# Reading a binding site on dethiobiotin synthetase, one swap at a time

## The target and its site

The target is dethiobiotin synthetase from a cyanobacterium, an enzyme of biotin synthesis. The chain shown may be only one domain of it.

Target sequence: MDYPTAYRFLTQQGQADPQDGEALLVRLSRGQPPIPGQITTVLLALKVVYEGLRGAPTLERDLANALYTLARDSRHWFEQGHRQGVDWPPLLGDDLRRISEAVGYIFADRWENIKAPL

The binder is a 72-residue minibinder built from helices.

Starting design: MTQEEVKKALARMSGYGIRPAIEFAEMSLEEFLKVARILNEIFGMGLSDEDLKLIYEEAKRLKEEYEKEQAQ

The two are predicted to dock like this:
Amino acid sequence: MDYPTAYRFLTQQGQADPQDGEALLVRLSRGQPPIPGQITTVLLALKVVYEGLRGAPTLERDLANALYTLARDSRHWFEQGHRQGVDWPPLLGDDLRRISEAVGYIFADRWENIKAPL
Amino acid sequence: MTQEEVKKALARMSGYGIRPAIEFAEMSLEEFLKVARILNEIFGMGLSDEDLKLIYEEAKRLKEEYEKEQAQ
């Protein structure tokens, strides 16, 4: 995956178009688990964007909005589904926390290869 | 790593799909380690190369089980 592909993928995921029923945030908003491999694709795209932005003093507003939306809304829908009795996959909470961490790594210009302890 | 931790790591790295897990077993160890180090990093699993080798062995075991079931 190259930088332009990762950029477009992440901005599309952050749009969360309700007509795109397979988008991660759309699925989570409906109490549906991620598609197999979807979390891996998101994390890979986040890493590609991180590497492409190494040392850059700025990032595009569209990307910043998509990253913020992914981190905030994925947690929001996960918590809402949990309160409503959705039977989430056991590792989903940890995977979504990793997405939020990766967004933070992009903003801080520093990737950490070990998940933060809870 | 416990056996449960190995199975969880394999499931995570394979995107919770049986087909990607079998594809890991079809790689050479060297090819697997290149992919696995990337996945280890993006998921933040903090695994050593020795841990990744345990995951490779579990993928091979899973492939053998899958092939036995397909022969029925």

The site combines helices and loops on the target. Leu43, Leu44 and Leu91 give it greasy patches, while Lys47, Asp95 and Arg98 put charges around them. Nobody has made or tested any binder described here: the structures and the effects on binding are all computed.

## Helix 1 and the centre of helix 3

What does R12K do to binding? Arg12, on the binder's helix 1, packs against the target's Leu91 and forms a salt bridge with Asp95. The swap keeps the positive charge but changes the group that carries it.

Prediction: reduced binding. The model does not place Lys12 reliably, so its contacts can't be read. Since lysine is also positive, charge alone is probably not all that arginine supplies here.

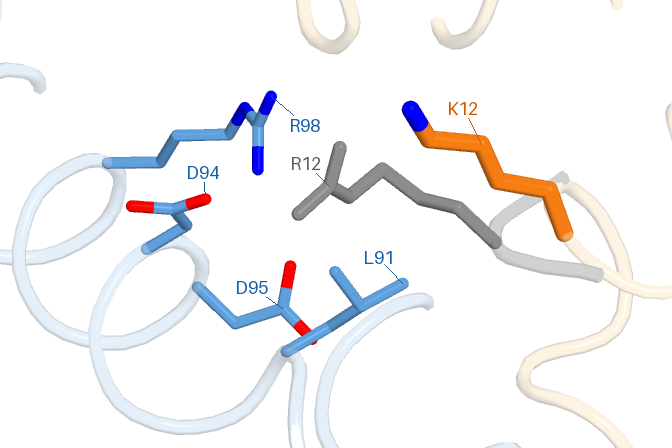
R12K in close-up, with the old side chain in gray, the new one in orange and the target's Leu91, Asp94, Asp95 and Arg98 in blue. Each close-up shows one of several predicted models, with close polar atoms joined by dashes; a bond that most other predictions lack is treated as absent in the text.

What does E41L do to the interaction with the target? Glu41, on helix 3, forms a salt bridge with the target's Lys47 and packs against Asn113, while its backbone hydrogen-bonds to Arg98.

Prediction: it loosens the interaction badly. Leu41 has no dependable modelled position. A likely reason is that leucine has no charge to offer Lys47.

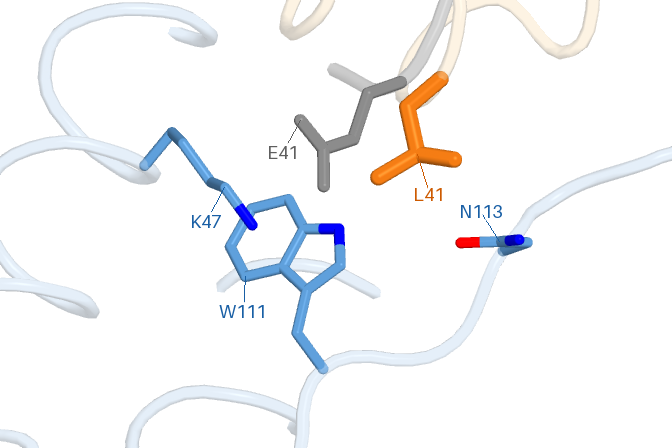
E41L in close-up, with the target's Lys47, Trp111 and Asn113.

Is I42W an upgrade over the working design, which is still the starting one? Next door on helix 3, Ile42 packs against the target's Leu43, Leu44 and Lys47, and its backbone hydrogen-bonds to Arg98.

Prediction: no, it's a steep downgrade in expected binding. The model is unsure where Trp42 sits. Tryptophan is greasy too, so its much greater size is the likelier problem.

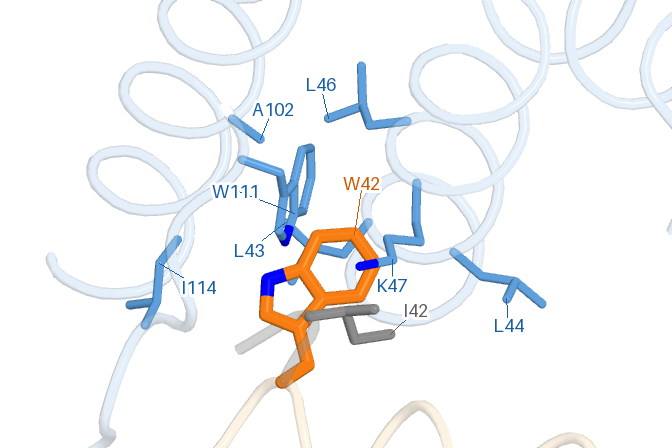
I42W in close-up, with target residues including Leu43, Leu44, Lys47, Trp111 and Ile114.

## Helix 3 beside the target's first residue

What does V35D do to binding? Val35 lies earlier on helix 3 and has no steady contact with the target.

Prediction: enhanced binding. The Asp35 side chain hydrogen-bonds to the backbone of the target's Met1 and also packs against Leu44. The whole pose shifts: Ile38 now packs against Leu44 and Lys47, while Tyr16 loses a hydrogen bond to Asp95. The polar group that valine lacks probably helps, though the shift blurs its share. V35D joins the working design.

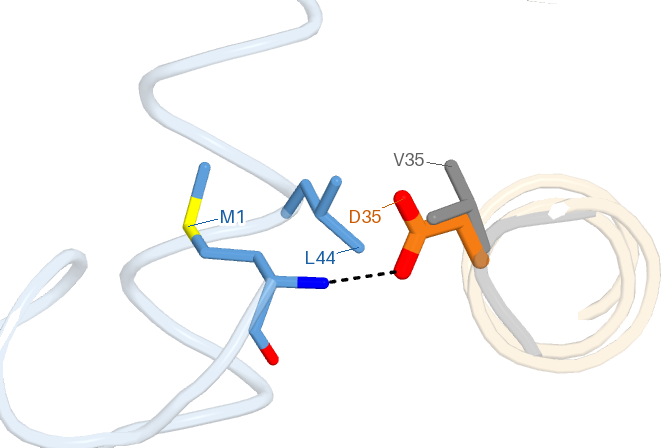
V35D in close-up, with the target's Met1 and Leu44.

What does D35F do to the interaction? It replaces the new aspartate, with its links to Met1 and Leu44, with a large aromatic ring.

Prediction: it loosens the interaction. Phe35 makes no steady contact with the target, and the pose shifts again. Ile42 regains packing against Leu44, but Gly15 loses its backbone hydrogen bond with the target's Gly37. Phenylalanine's side chain cannot hydrogen-bond to Met1 as aspartate's does, which may explain the loss. Asp35 stays.

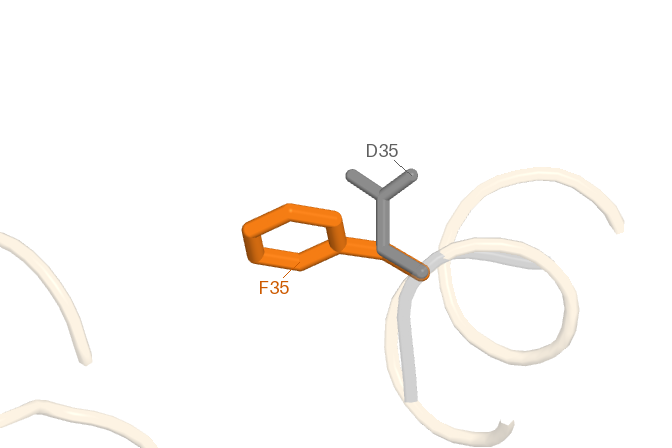
D35F in close-up; no target residue lies near enough to be drawn.

## The loop after helix 1 and the end of helix 3

Is the double mutant Y16L plus E41L an upgrade over the working design? Tyr16, in the loop after helix 1, packs against the target's Leu91. Glu41 still holds its salt bridge with Lys47.

Prediction: no, it's a severe downgrade in binding. Neither new leucine is placed with confidence. E41L alone was also predicted to do great harm, in the starting design, so losing the charge facing Lys47 may account for much of this. The share of Y16L remains unknown.

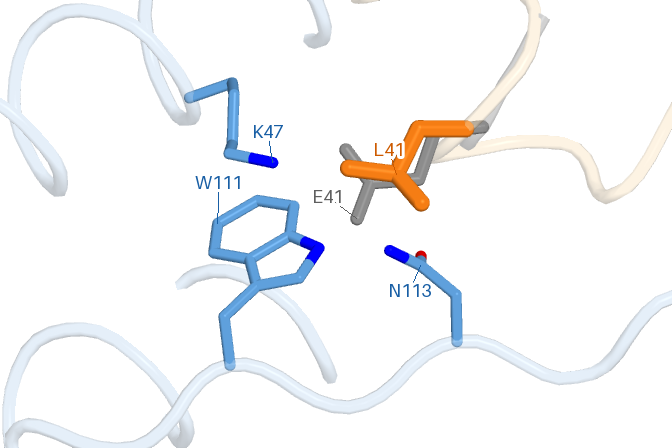
The E41L part of the double mutant in close-up, with the target's Lys47, Trp111 and Asn113.

What does S14L do to binding? Ser14, near the end of helix 1, only brushes the target's Gly37 and Thr40.

Prediction: reduced binding. Yet the backbone of Leu14 gains a hydrogen bond with Gly37, and Arg12 packs against Leu91 once more. Tyr16 loses its own packing on Leu91, but the contacts as a whole don't explain the result. The serine remains.

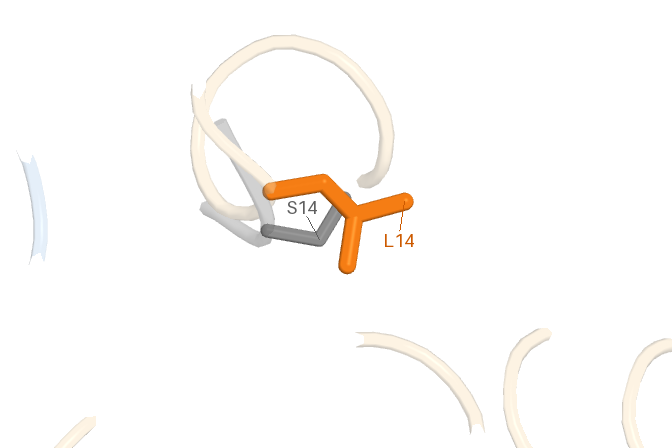
S14L in close-up; no target residue lies near enough to be drawn.

What does F43P do to the interaction? Phe43, on helix 3, packs against the target's Thr40, Leu43 and Arg98.

Prediction: it loosens the interaction drastically. Pro43 has no trustworthy position in the model. Proline fits poorly within helices and has no aromatic ring, so either loss could be to blame.

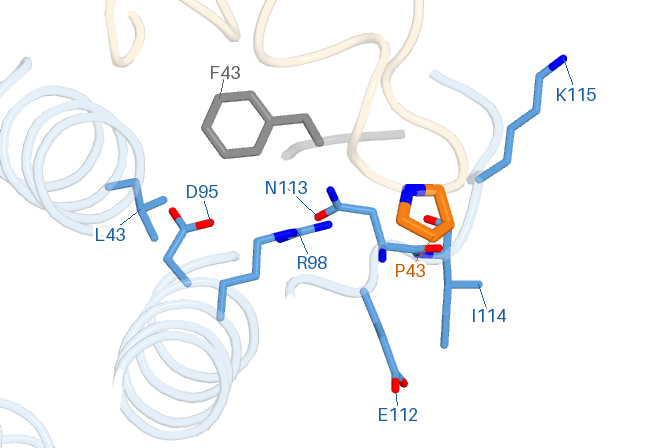
F43P in close-up, with target residues including Leu43, Asp95, Arg98 and Ile114.

Is the double mutant E41K plus M45R an upgrade? Glu41 pairs with the target's Lys47, while Met45, in the loop beyond helix 3, has no steady contact.

Prediction: no, it's a marked downgrade in binding. Both new side chains are poorly defined. Lys41 would bring a positive charge towards Lys47, a plausible source of repulsion, but M45R was not tried separately.

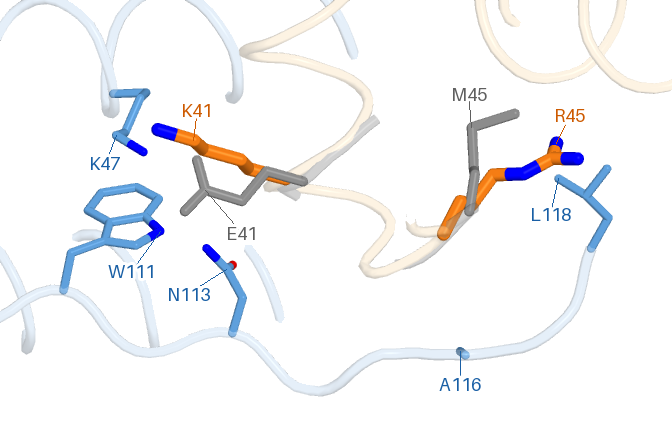
E41K and M45R in close-up, with target residues including Lys47, Trp111 and Asn113.

## Helix 2 and the centre of helix 3

What does E23K do to binding? Glu23 is on helix 2 and makes no steady contact with the target.

Prediction: greatly enhanced binding. Lys23 doesn't touch the target steadily either. Elsewhere, Arg12 packs against Leu91, while Ile42 packs against Ile114 and its backbone hydrogen-bonds to Arg98. Those gains suit a better interface, but the contacts don't show how residue 23 brings them about. E23K is carried forward with V35D.

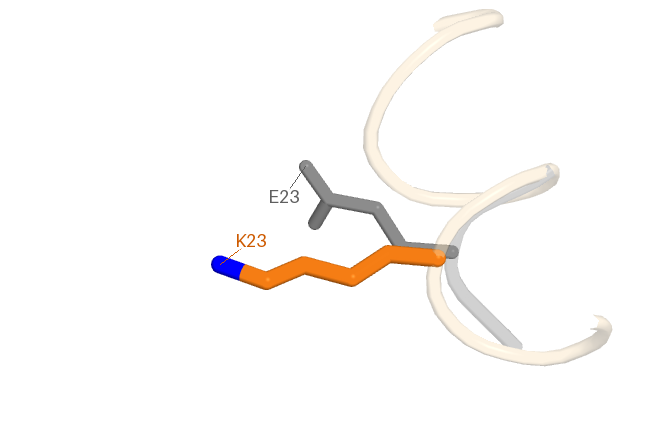
E23K in close-up; no target residue lies near enough to be drawn.

What does E41Y do to the interaction? Once more the residue replaced is Glu41, the salt-bridge partner of the target's Lys47.

Prediction: it loosens the interaction. Tyr41 packs against Lys47, Trp111 and Asn113, and its backbone hydrogen-bonds to Asn113. However, Arg12 loses Leu91, and Ile42 loses both Ile114 and its link to Arg98. Added aromatic packing apparently doesn't make up for the missing negative charge and these losses.

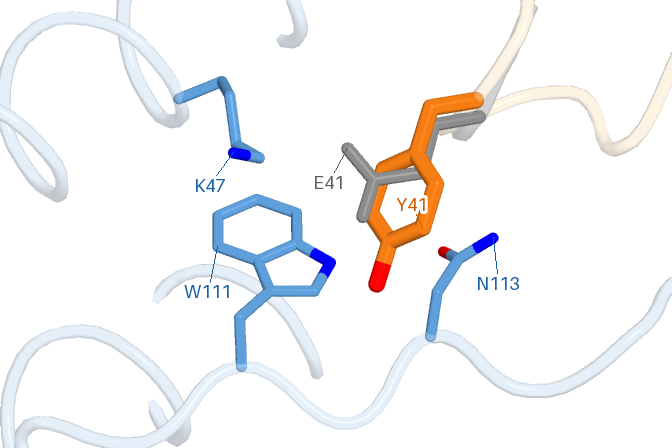
E41Y in close-up, with the target's Lys47, Trp111 and Asn113.

Is I42Q an upgrade over the working design? Ile42 now packs against the target's Leu43, Trp111 and Ile114, with its backbone bonded to Arg98.

Prediction: no, it's a heavy downgrade in binding. Gln42 keeps Leu43, Trp111 and the backbone bond, and its side chain adds a hydrogen bond to the backbone of Leu43. It loses Ile114. A polar side chain is probably a poor match for such greasy surroundings.

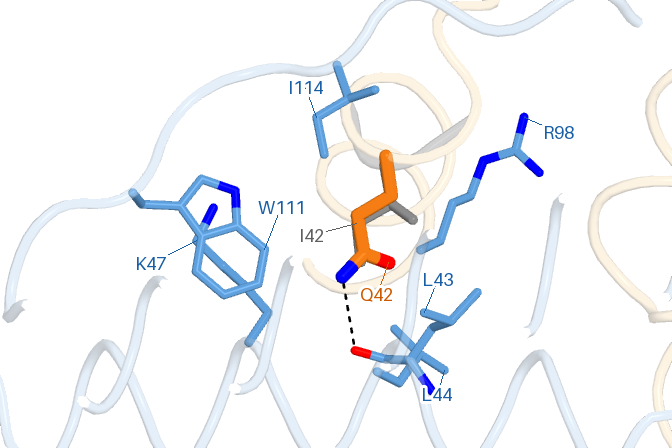
I42Q in close-up, with target residues including Leu43, Arg98, Trp111 and Ile114.

## Between the helices, and back along them

What does the double mutant M13L plus Y16G do to binding? Met13, on helix 1, barely meets the target's Thr40, while Tyr16 packs against Leu91.

Prediction: enhanced binding. Leu13 still only grazes Thr40, and Gly16 comes no nearer than a light touch on Pro36. Meanwhile Pro20 packs against Pro36, and Leu39 against Leu44. Glycine's small size may leave room for this, but the swaps came together and can't be credited separately. Both enter the working design.

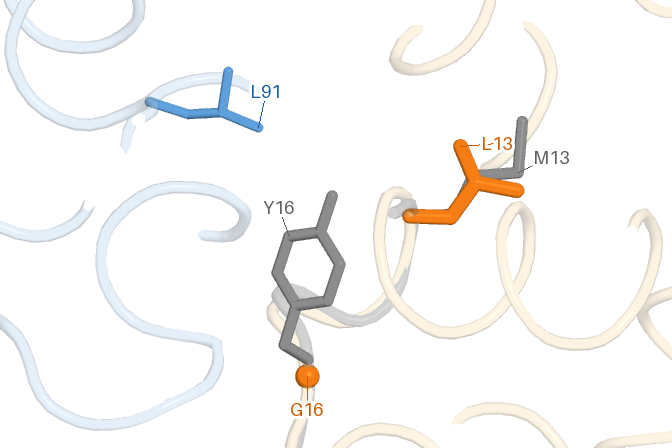
M13L and Y16G in close-up, with the target's Leu91.

What does F43E do to the interaction? Phe43 packs against the target's Leu43 and Arg98.

Prediction: it loosens the interaction severely. Glu43 forms a salt bridge with Arg98, but Arg12 loses both its packing on Leu91 and its salt bridge with Asp95. One new charge pair seems not to repay the loss of the aromatic ring and of Arg12's contacts.

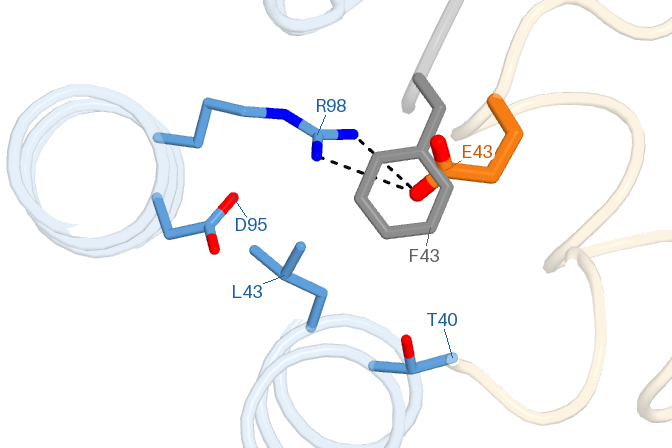
F43E in close-up, with the target's Thr40, Leu43, Asp95 and Arg98.

Is S14E an upgrade? Ser14 still sits lightly by the target's Gly37 and Thr40.

Prediction: no, it's a large downgrade in binding. The backbone of Glu14 hydrogen-bonds with Gly37, and that of Leu13 with Thr40. These are gains, so the contacts leave the result unexplained.

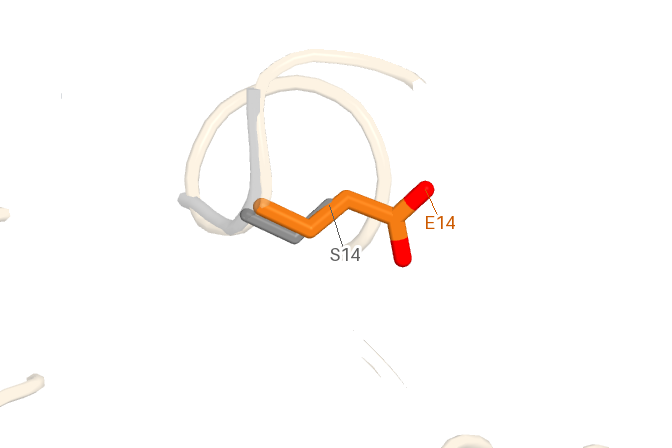
S14E in close-up; no target residue lies near enough to be drawn.

What does D35E do to binding? Asp35 holds the backbone of the target's Met1 and packs against Leu44. Glutamate keeps the charge on a longer side chain.

Prediction: reduced binding. Glu35 makes both of the same contacts, but Leu39 no longer packs against Leu44. The extra length may disturb that neighbour.

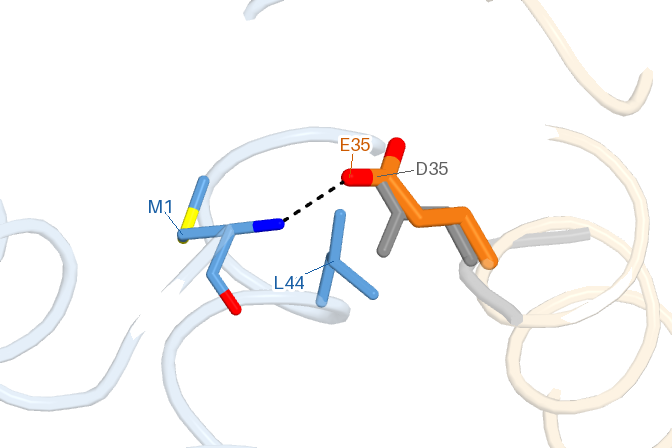
D35E in close-up, with the target's Met1 and Leu44.

## The final design

The best design overall carries M13L, Y16G, E23K and V35D, and its predicted binding is far better than the starting design's.

Final design: MTQEEVKKALARLSGGGIRPAIKFAEMSLEEFLKDARILNEIFGMGLSDEDLKLIYEEAKRLKEEYEKEQAQ

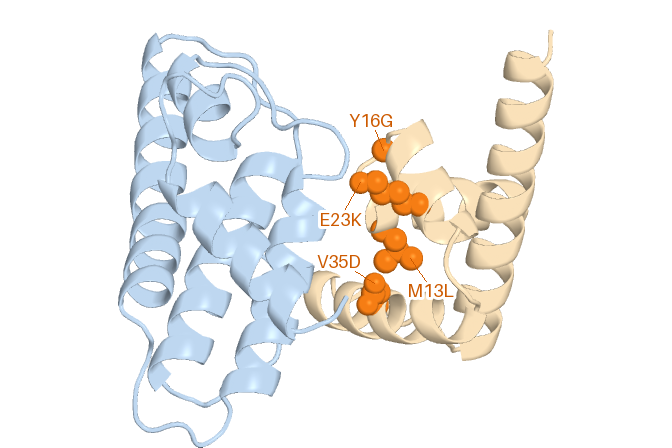
The whole complex, with the target in pale blue, the binder in pale orange and the side chains that differ from the start as orange spheres.

## What this target wants from a binder

The predictions favor a binder that leads with helix 3. Position 42 wants a compact, greasy side chain: isoleucine suits Leu43, Trp111 and Ile114 better than bulky tryptophan or polar glutamine. Position 43 wants phenylalanine against Leu43 and Arg98, not proline or glutamate. Position 41 wants glutamate facing Lys47; leucine and tyrosine both fare worse, as does lysine, though that was tried only alongside M45R.

At position 35, aspartate is favored over valine, phenylalanine and even glutamate, so both the acid and its length seem to matter. On helix 1, Arg12 serves Leu91 and Asp95 better than lysine does. Position 14 is best left as serine, since leucine and glutamate both weaken predicted binding for reasons the contacts don't reveal.

Two lessons carry more doubt. Lysine at position 23 is strongly favored without touching the target, and leucine at 13 with glycine at 16 is favored only as a pair. Above all, avoid trading the greasy contacts of helix 3 for a new polar one: both I42Q and F43E gain such a bond, and both are predicted to bind far worse.